The target is a GATA-type domain-containing protein from Pleosporales, possibly just one domain of it.

Target sequence: MASESHQHSKEPSNPNASESPFKVTMQYDPQGEWTLHRLESATSFGCGQCNKQKKAKLVATRHGQWDDLCCNGCYGLLLSKGK

Starting nanobody, numbered sequentially along the chain: QVQLVESGGGSVQAGGSLRLSCAASGSISSFKAMAWFRQAPGKGREGVAVIKNDGTTYDAVKGRFTISQDNAKNTLYLQMNSLKPEDTAMYYCAANYVFIPDMSPFDPDLYAYWGQGTQVTVSS

Predicted starting complex, target first:
């Protein structure tokens, strides 16, 4: 169930973005298809890139969608190869 | 898969010195930041020193510990001088391919890759 959370949307954002299931305190500018988010506290989630369970404050979404998450290690590695 | 392996830990009397090393399986020049953290029993993980790929350093143990790296040897160092019993901890090497400027460089959540640690014990 999506919630009606608008944590940080002062710039043109992805209007098709799904609502976060977590409390987001910061959203960073998109890098390619990825948008990194900082959460209020370390939160458990599964990373769709490395298939490991993570507990972290940083998580990236793909095309603004919260159903396929990426941990900061995979996000950083992807950016280091692609940009 | 980057692997980080610390070495150089051990027992030393107060006032002594140790140099920790962190060997990386991949090139350390690819990381945007590397750091040393420590954790004493029953305490949280604490940032000790950070070095960014542009050479900028951050030091939480003012005047006693110095972080450095040798890209040719693919190794990160921590020079620890004037050691005190409160420096007793497991010391960890950490790294990440990105640096997030609005996070504290000493926030462990900034770092995606970690070694297993090396024990430093300082006796009085």
């Amino acid at each position: 169930m999506a919630s009606e959370s608008h944590q940080h949307s002062k710039e043109p954002s992805n209007p098709n973005a799904s609502e976060s299931p977590f409390k987001v305190t910061m959203q960073y500018d998109p890098q390619g298809e990825w948008t990194l988010h900082r959460l209020e506290s370390a939160t458990s989630f599964g990373c769709g890139q490395c298939n490991k369970q993570k507990k972290a404050k940083l998580v990236a979404t793909r095309h603004g969608q919260w159903d396929d998450l990426c941990c900061n290690g995979c996000y950083g590695l992807l950016l280091s190869k692609g940009k | 898969q980057v692997q980080l392996v610390e070495s150089g830990g051990g027992s030393v009397q107060a006032g002594g010195s140790l140099r920790l090393s962190c060997a990386a399986s991949g090139s350390i020049s690819s990381f945007k930041a590397m750091a040393w953290f420590r954790q004493a029993p029953g305490k949280g993980r604490e940032g000790v020193a950070v070095i960014k790929n542009d050479g900028t350093t951050y030091d939480a143990v003012k005047g006693r510990f110095t972080i450095s790296q040798d890209n040719a040897k693919n190794t990160l160092y921590l020079q620890m001088n004037s050691l005190k019993p409160e420096d007793t901890a497991m010391y960890y090497c950490a790294a990440n391919y990105v640096f997030i400027p609005d996070m504290s460089p000493f926030d462990p959540d900034l770092y995606a890759y970690w070694g297993q640690g090396t024990q430093v014990t300082v006796s009085s």

Every structure and outcome here is computed by a structural model, so the effects are plausible predictions that no measurement has confirmed.

## Phenylalanine at 97

Is predicted binding worse or better with Tyr97Phe in the nanobody's CDR3 loop? Neither; it is about the same. Tyr97 rests against Gly76 and Leu77 on a target helix, and phenylalanine keeps those contacts while also reaching Ser80. The tyrosine hydroxyl seems dispensable, and the starting design remains the parent sequence.

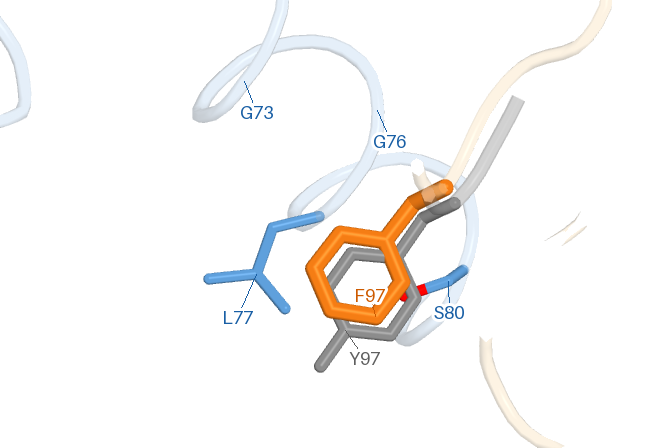
Tyr97Phe beside target Gly76, Leu77 and Ser80, with the old side chain in gray, the new one in orange and the target's residues in blue. Each close-up shows one of several predicted models, with close polar atoms joined by dashes; the text follows the consensus of the predictions, so the two can differ.

## Positions 102 and 110

Is modelled binding better after Asp102Gln and Leu110Ile, both in CDR3, or not? Not better; it is roughly unchanged. Asp102 packs against and hydrogen-bonds to the target's Tyr28, and holds Arg38 through a salt bridge and a backbone hydrogen bond. Uncharged glutamine gives up those bonds and lies against target His6 and Tyr28.

Ile110 makes a backbone hydrogen bond to target Asn72, which leucine only grazed. The binder's Asp109 gains contact with target Leu58 but loses its salt bridge to Lys57. Gains and losses may cancel, and neither replacement is kept.

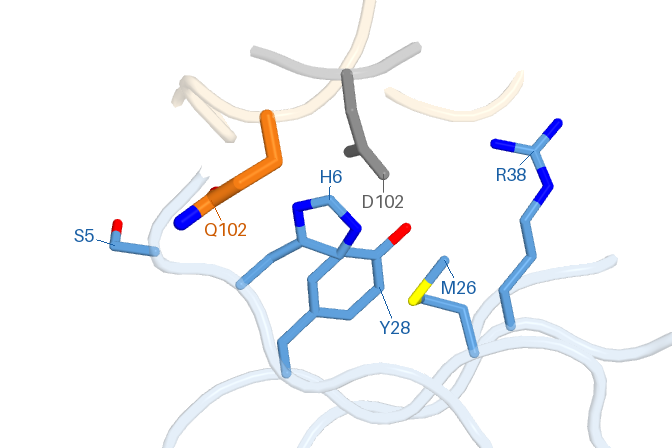
Asp102Gln with target His6, Tyr28 and Arg38.

## Phenylalanine at 102

Is Asp102Phe a neutral change as far as binding goes? No, it is predicted to be detrimental. The model cannot place this design reliably, so its contacts are unknown. A bulky, rigid ring may fit poorly where aspartate meets the target's Tyr28 and Arg38. The parent sequence stands.

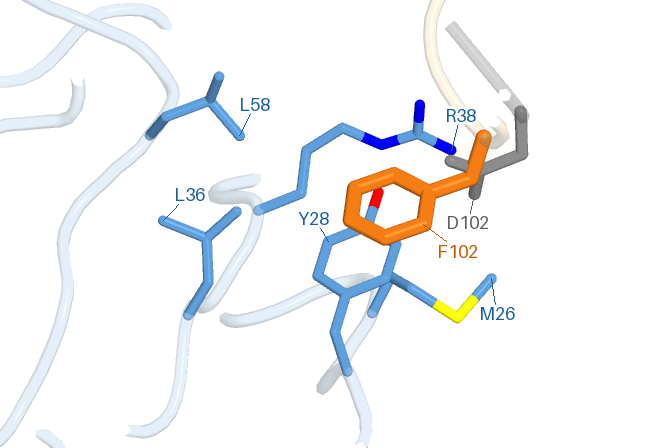
Asp102Phe laid onto the earlier design's pose, near target Tyr28, Leu36, Arg38 and Leu58.

## Positions 98 and 102

Imagine a design that differs from the parent sequence only by Val98Leu and Asp102Gly. How would its affinity compare? The predicted affinity is comparable. In CDR3, the longer leucine trades valine's contact with target Gly76 for one with neighboring Tyr75. Glycine has no side chain and makes no lasting contact, so the bonds to target Tyr28 and Arg38 disappear at no apparent net cost. Neither replacement carries forward.

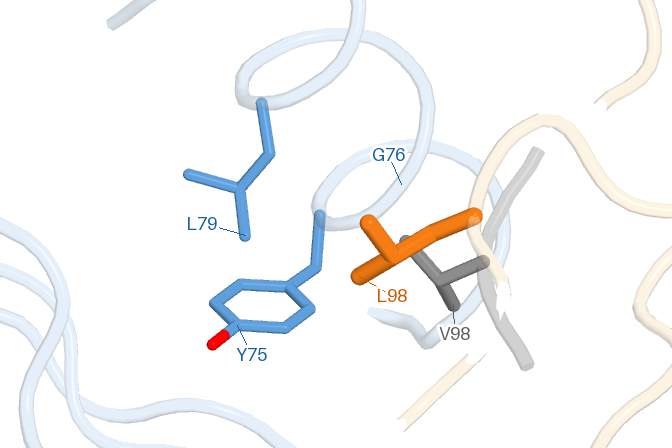
Val98Leu beside target Tyr75, Gly76 and Leu79.

## Glutamates at 102 and 109

Does combining Asp102Glu with Asp109Glu strengthen or weaken the modelled complex? It does neither. Both CDR3 replacements keep the negative charge and lengthen the side chain. Glu102 lies against target His8 and Tyr28, without aspartate's hydrogen bonds or salt bridge.

Glu109 swaps the salt bridge with target Lys57 for a hydrogen bond to that residue's backbone. It still packs against Lys57 and keeps its own backbone bond to target Asn72, which may explain the tolerance. The parent sequence is unchanged.

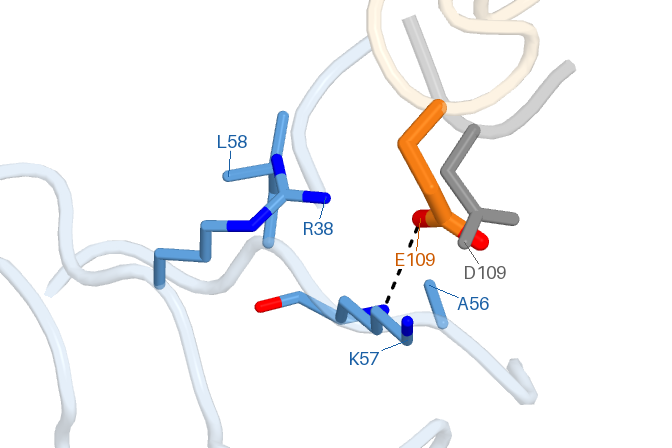
Asp109Glu with target Arg38, Ala56, Lys57 and Leu58.

## Leucine at 103

Does the model expect worse or better binding with Met103Leu? Neither; the two are about level. This CDR3 methionine lies across Arg38 and Leu58 on the target's strands, while the shorter leucine touches only Arg38. Another hydrophobic residue can apparently stand in here, but this one offers no advantage and is not kept.

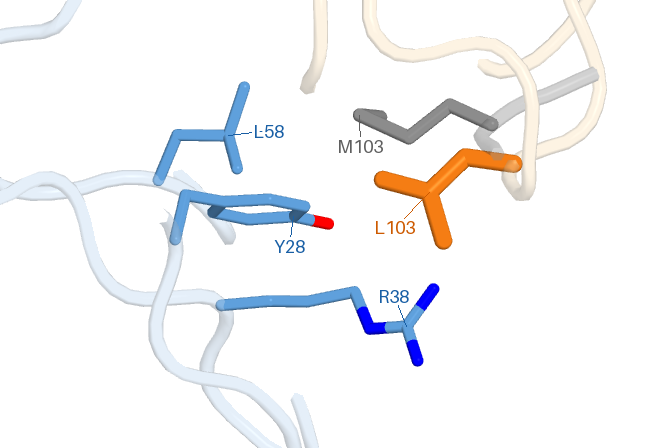
Met103Leu near target Tyr28, Arg38 and Leu58.

## Leucine at 109

Is binding better after Asp109Leu, or not? It is not: the prediction is worse, and no dependable pose emerges. Leucine cannot replace aspartate's charge pairing with target Lys57. That salt bridge has already been lost harmlessly in other designs, so the likelier problem is putting a greasy side chain in a polar spot that accepts either aspartate or glutamate. Asp109 stays.

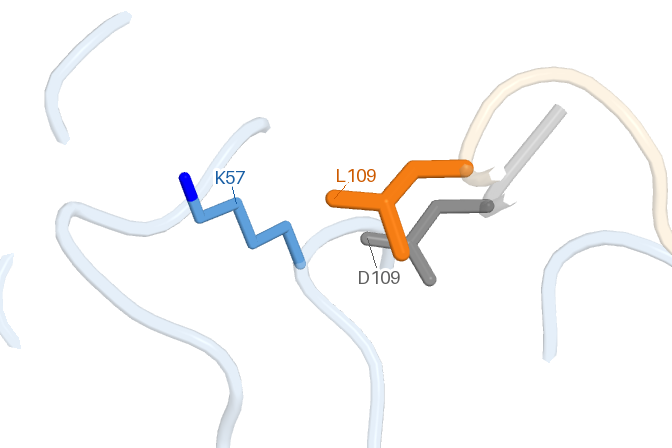
Asp109Leu beside target Lys57.

## Positions 97 and 112

Are Tyr97Trp and Ala112Asn together neutral for binding? No, the model finds the pair detrimental. In the parent sequence, these CDR3 residues sit against the target's helical surface, Tyr97 at Gly76 and Leu77 and Ala112 at Asn72. Both replacements add bulk and could crowd that surface, but the design's placement is too uncertain to show this, and either could be responsible. Both are dropped.

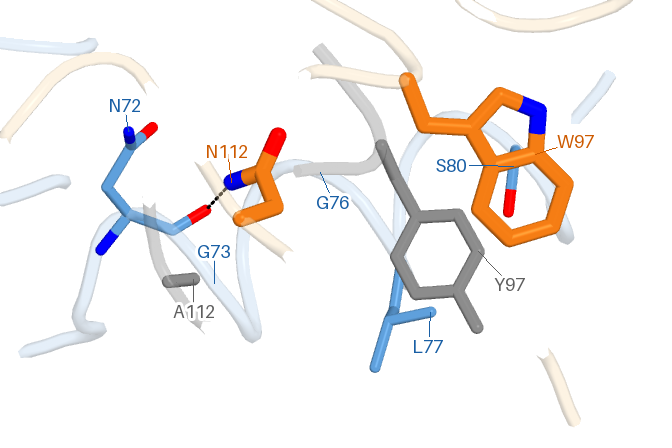
Tyr97Trp and Ala112Asn with target Asn72, Gly73, Gly76, Leu77 and Ser80.

## Glycine at 102

Suppose the only difference from the parent sequence is Asp102Gly. How would affinity compare? It is predicted to be roughly unchanged. Position 102 lets go of target Tyr28 and Arg38, and the binder's Asp109 loses its salt bridge to target Lys57 as well.

With no second replacement to compensate, this suggests that Asp102's bonds contribute little overall, perhaps because exposed polar groups are nearly as content in water. The parent sequence keeps its aspartate.

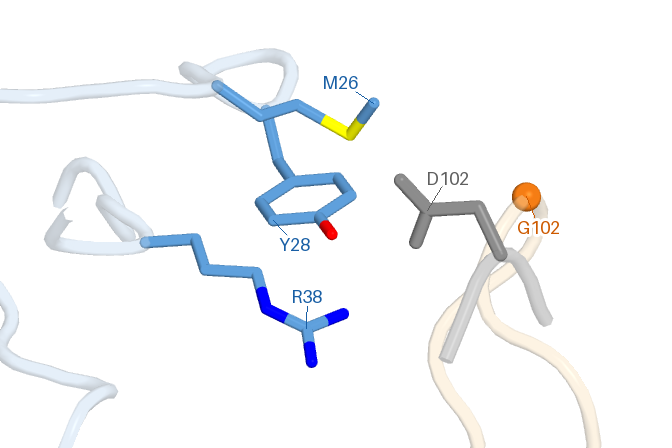
Asp102Gly near target Met26, Tyr28 and Arg38.

## Isoleucine at 103

Does Met103Ile strengthen or weaken the complex? It strengthens it, according to the model. Isoleucine keeps methionine's contact with target Leu58 and leaves Arg38. Elsewhere, the binder's Val98 reaches target Leu79, while Asp102 loses its hydrogen bond to target Tyr28.

Isoleucine branches close to the backbone and is less flexible than methionine, so it may steady CDR3 against the target's hydrophobic residues. This design becomes the parent sequence.

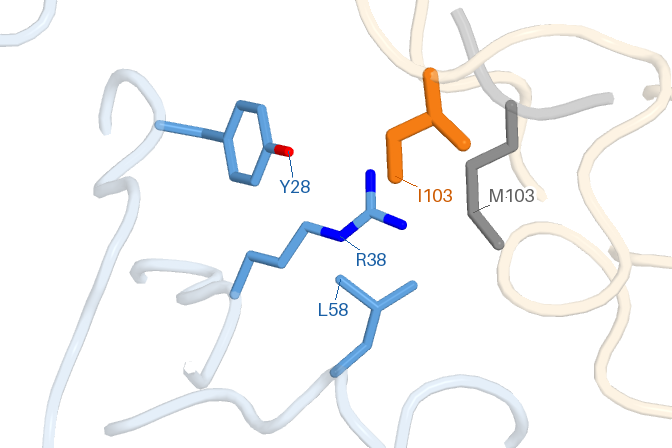
Met103Ile with target Tyr28, Arg38 and Leu58.

## Positions 58 and 113

Is predicted binding worse or better with the binder replacements Tyr58Asn and Tyr113Ile? Worse. Position 58, in CDR2, has no steady hold on the target before or after. Tyr113, in CDR3, lies against target Gly73 and hydrogen-bonds to its backbone, and isoleucine does neither. The binder's Asp102 also slips off target Tyr28.

The lost contacts point toward position 113, though an indirect effect from 58 cannot be excluded. Neither replacement is kept.

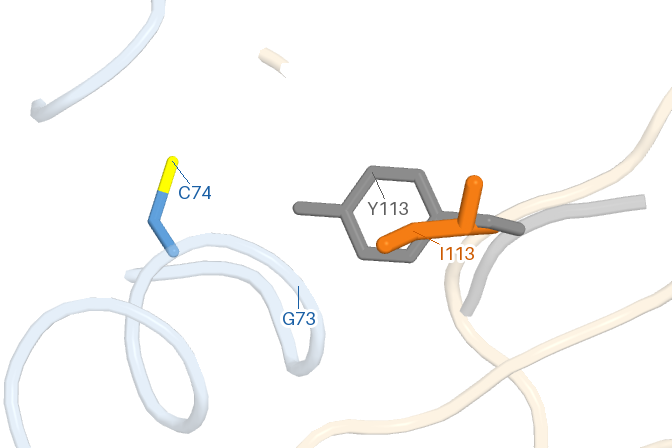
Tyr113Ile beside target Gly73 and Cys74.

## Returning to 98 and 102

Is binding better after Val98Ile and Asp102Glu, or not? Better, yes, in the model. Isoleucine keeps valine's contacts with target Gly76 and Leu79, and with its extra carbon also reaches Tyr75. Glu102 rests against target Tyr28 just as aspartate did.

Fuller hydrophobic coverage of the target helix is a plausible reason, although no design isolates Val98Ile. Both replacements enter the parent sequence.

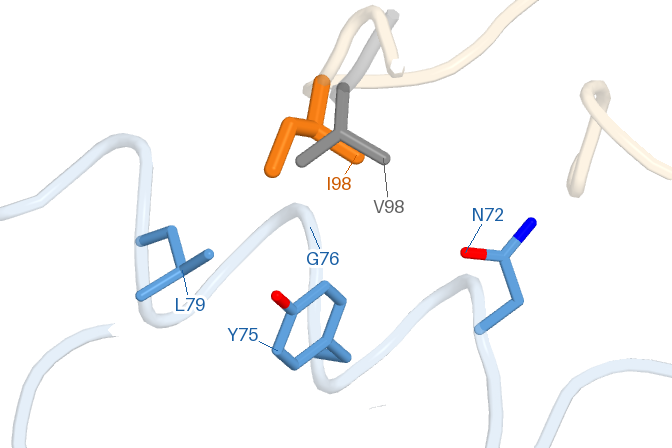
Val98Ile against target Asn72, Tyr75, Gly76 and Leu79.

## Arginine at 97

Is Tyr97Arg neutral as far as binding goes? Yes, it is predicted to be. Arginine touches the same target residues as tyrosine, Gly76 and Leu77, presumably using the hydrocarbon part of its long side chain. The binder's Tyr113 stops packing against target Gly73, without a clear penalty. Position 97 appears not to require an aromatic ring, but tyrosine stays.

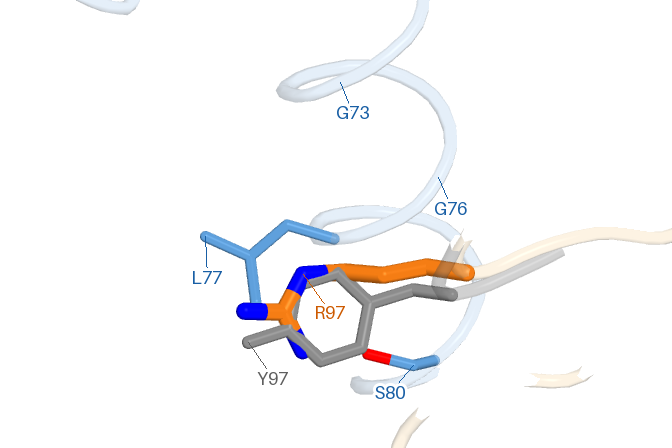
Tyr97Arg beside target Gly73, Gly76, Leu77 and Ser80.

## Positions 103 and 108

Picture the parent sequence with just Ile103Met and Pro108Leu. How would its affinity compare? The expected affinity is lower. Ile103 now touches both Tyr28 and Leu58 on the target, and methionine retains only Leu58. Position 108, also in CDR3, makes no stable contact either way, though removing proline could loosen the loop.

The result agrees with the earlier preference for isoleucine at 103, but the loss cannot be divided between the replacements. Both are discarded.

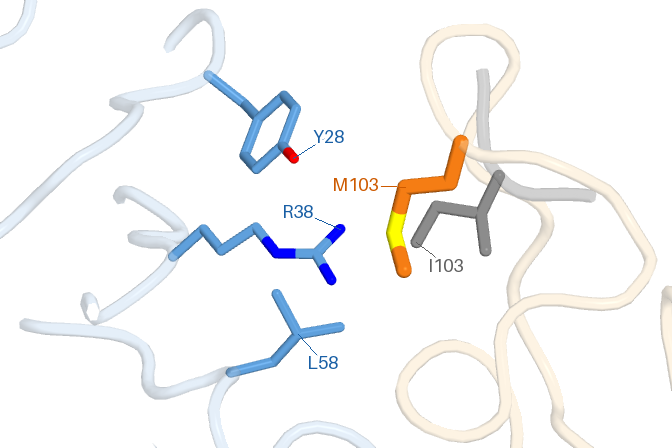
Ile103Met near target Tyr28, Arg38 and Leu58.

## Leucine at 113

Does Tyr113Leu strengthen or weaken the predicted complex? It weakens it. Tyrosine lies against target Gly73, whereas leucine, like isoleucine before it, finds no steady contact. Glycine leaves the helix backbone exposed, which probably suits a flat ring with a hydrogen-bonding tip better than a shorter, branched side chain. Tyr113 is retained.

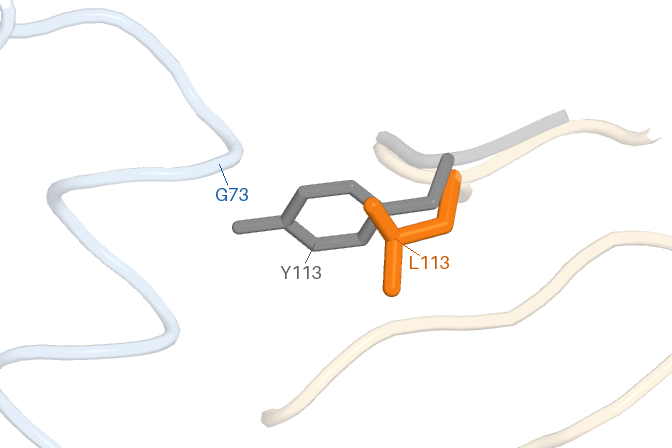
Tyr113Leu beside target Gly73.

## Revisiting 103

Is modelled binding worse or better with Ile103Leu? Worse. Leucine gives up target Tyr28 and Leu58 and settles against Arg38, as it did when it replaced methionine. The binder's Tyr97 picks up target Ser80, evidently not enough to compensate. Since leucine and isoleucine are isomers, the difference likely comes from where the side chain branches. Ile103 stays.

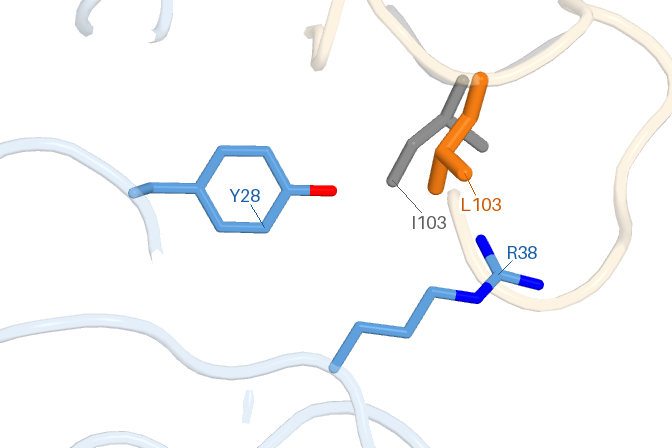
Ile103Leu with target Tyr28 and Arg38, the old binder laid onto the new pose.

## Positions 32 and 96

Is binding better after Lys32Ser in CDR1 and Asn96His in CDR3, or not? Yes, it is predicted to be far better. Position 32 has no lasting target contact before or after, and His96 loses even asparagine's faint touch on target Asn72 and Gly73.

The contacts shift elsewhere. The binder's Tyr97 gains target Ser80, Ile98 gains Asn72, and Phe99 forms a backbone hydrogen bond to Gln31. Meanwhile Ile98 leaves target Gly76, Glu102 leaves Tyr28, and Ile103 leaves Leu58. The replacements may reshape CDR3 indirectly, but these contacts do not explain so large a gain, and neither replacement can be credited alone. Both are kept.

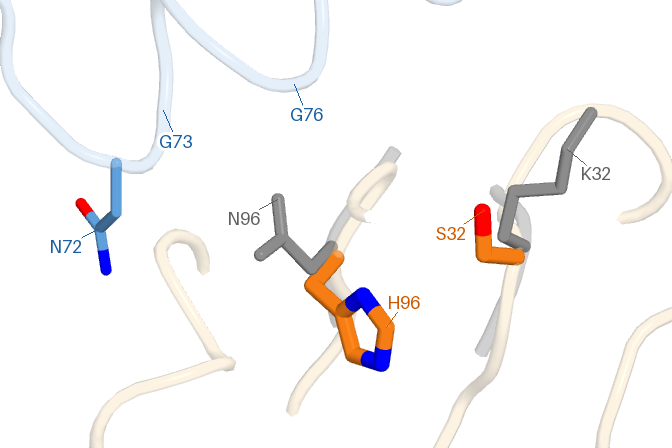
Asn96His and Lys32Ser, shown with target Asn72, Gly73 and Gly76.

## What this target wants

That last design is the best overall, with a confidently modelled interface and far better predicted binding than the start. It carries Lys32Ser, Asn96His, Val98Ile, Asp102Glu and Met103Ile.

Final sequence: QVQLVESGGGSVQAGGSLRLSCAASGSISSFSAMAWFRQAPGKGREGVAVIKNDGTTYDAVKGRFTISQDNAKNTLYLQMNSLKPEDTAMYYCAAHYIFIPEISPFDPDLYAYWGQGTQVTVSS

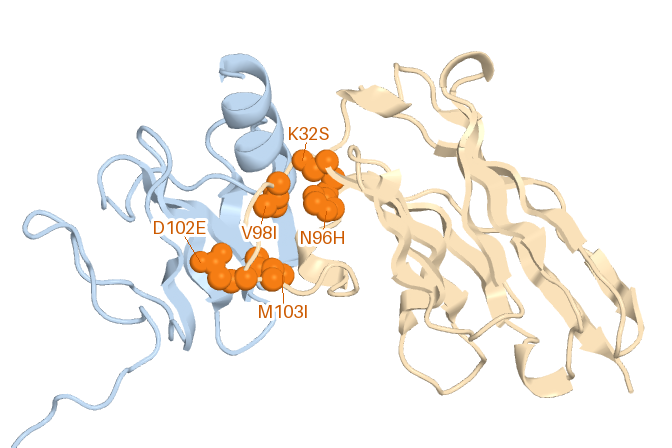
The final complex, with the target in pale blue, the binder in pale orange and side chains that differ from the start as orange spheres.

The predictions favor an interface carried by CDR3. Along the target's helical surface, that means a side chain at 97 that can cover Gly76 and Leu77 (tyrosine, phenylalanine and arginine all serve), isoleucine at 98 against Asn72 and Tyr75, and tyrosine at 113 bonding to the Gly73 backbone. On the target's strands, they favor hydrophobic packing around Tyr28, from the binder's Ile100, which is never varied, and especially isoleucine at 103.

They also favor an acidic residue at 109. In the final model, the binder's Asp109 and the untested Asp107 both pair with target Arg38, and Asp109's backbone bonds to target Asn72. Ser32 and His96 are favored as a pair, despite lying outside the steady contacts. Position 102 accepts glycine or several polar residues, and its glutamate ends up near the like charge of target Asp29, so it is a doubtful anchor.

The predictions argue against phenylalanine at 102, leucine at 109, leucine or methionine in place of Ile103, branched aliphatic residues at 113, and enlarging 97 and 112 together.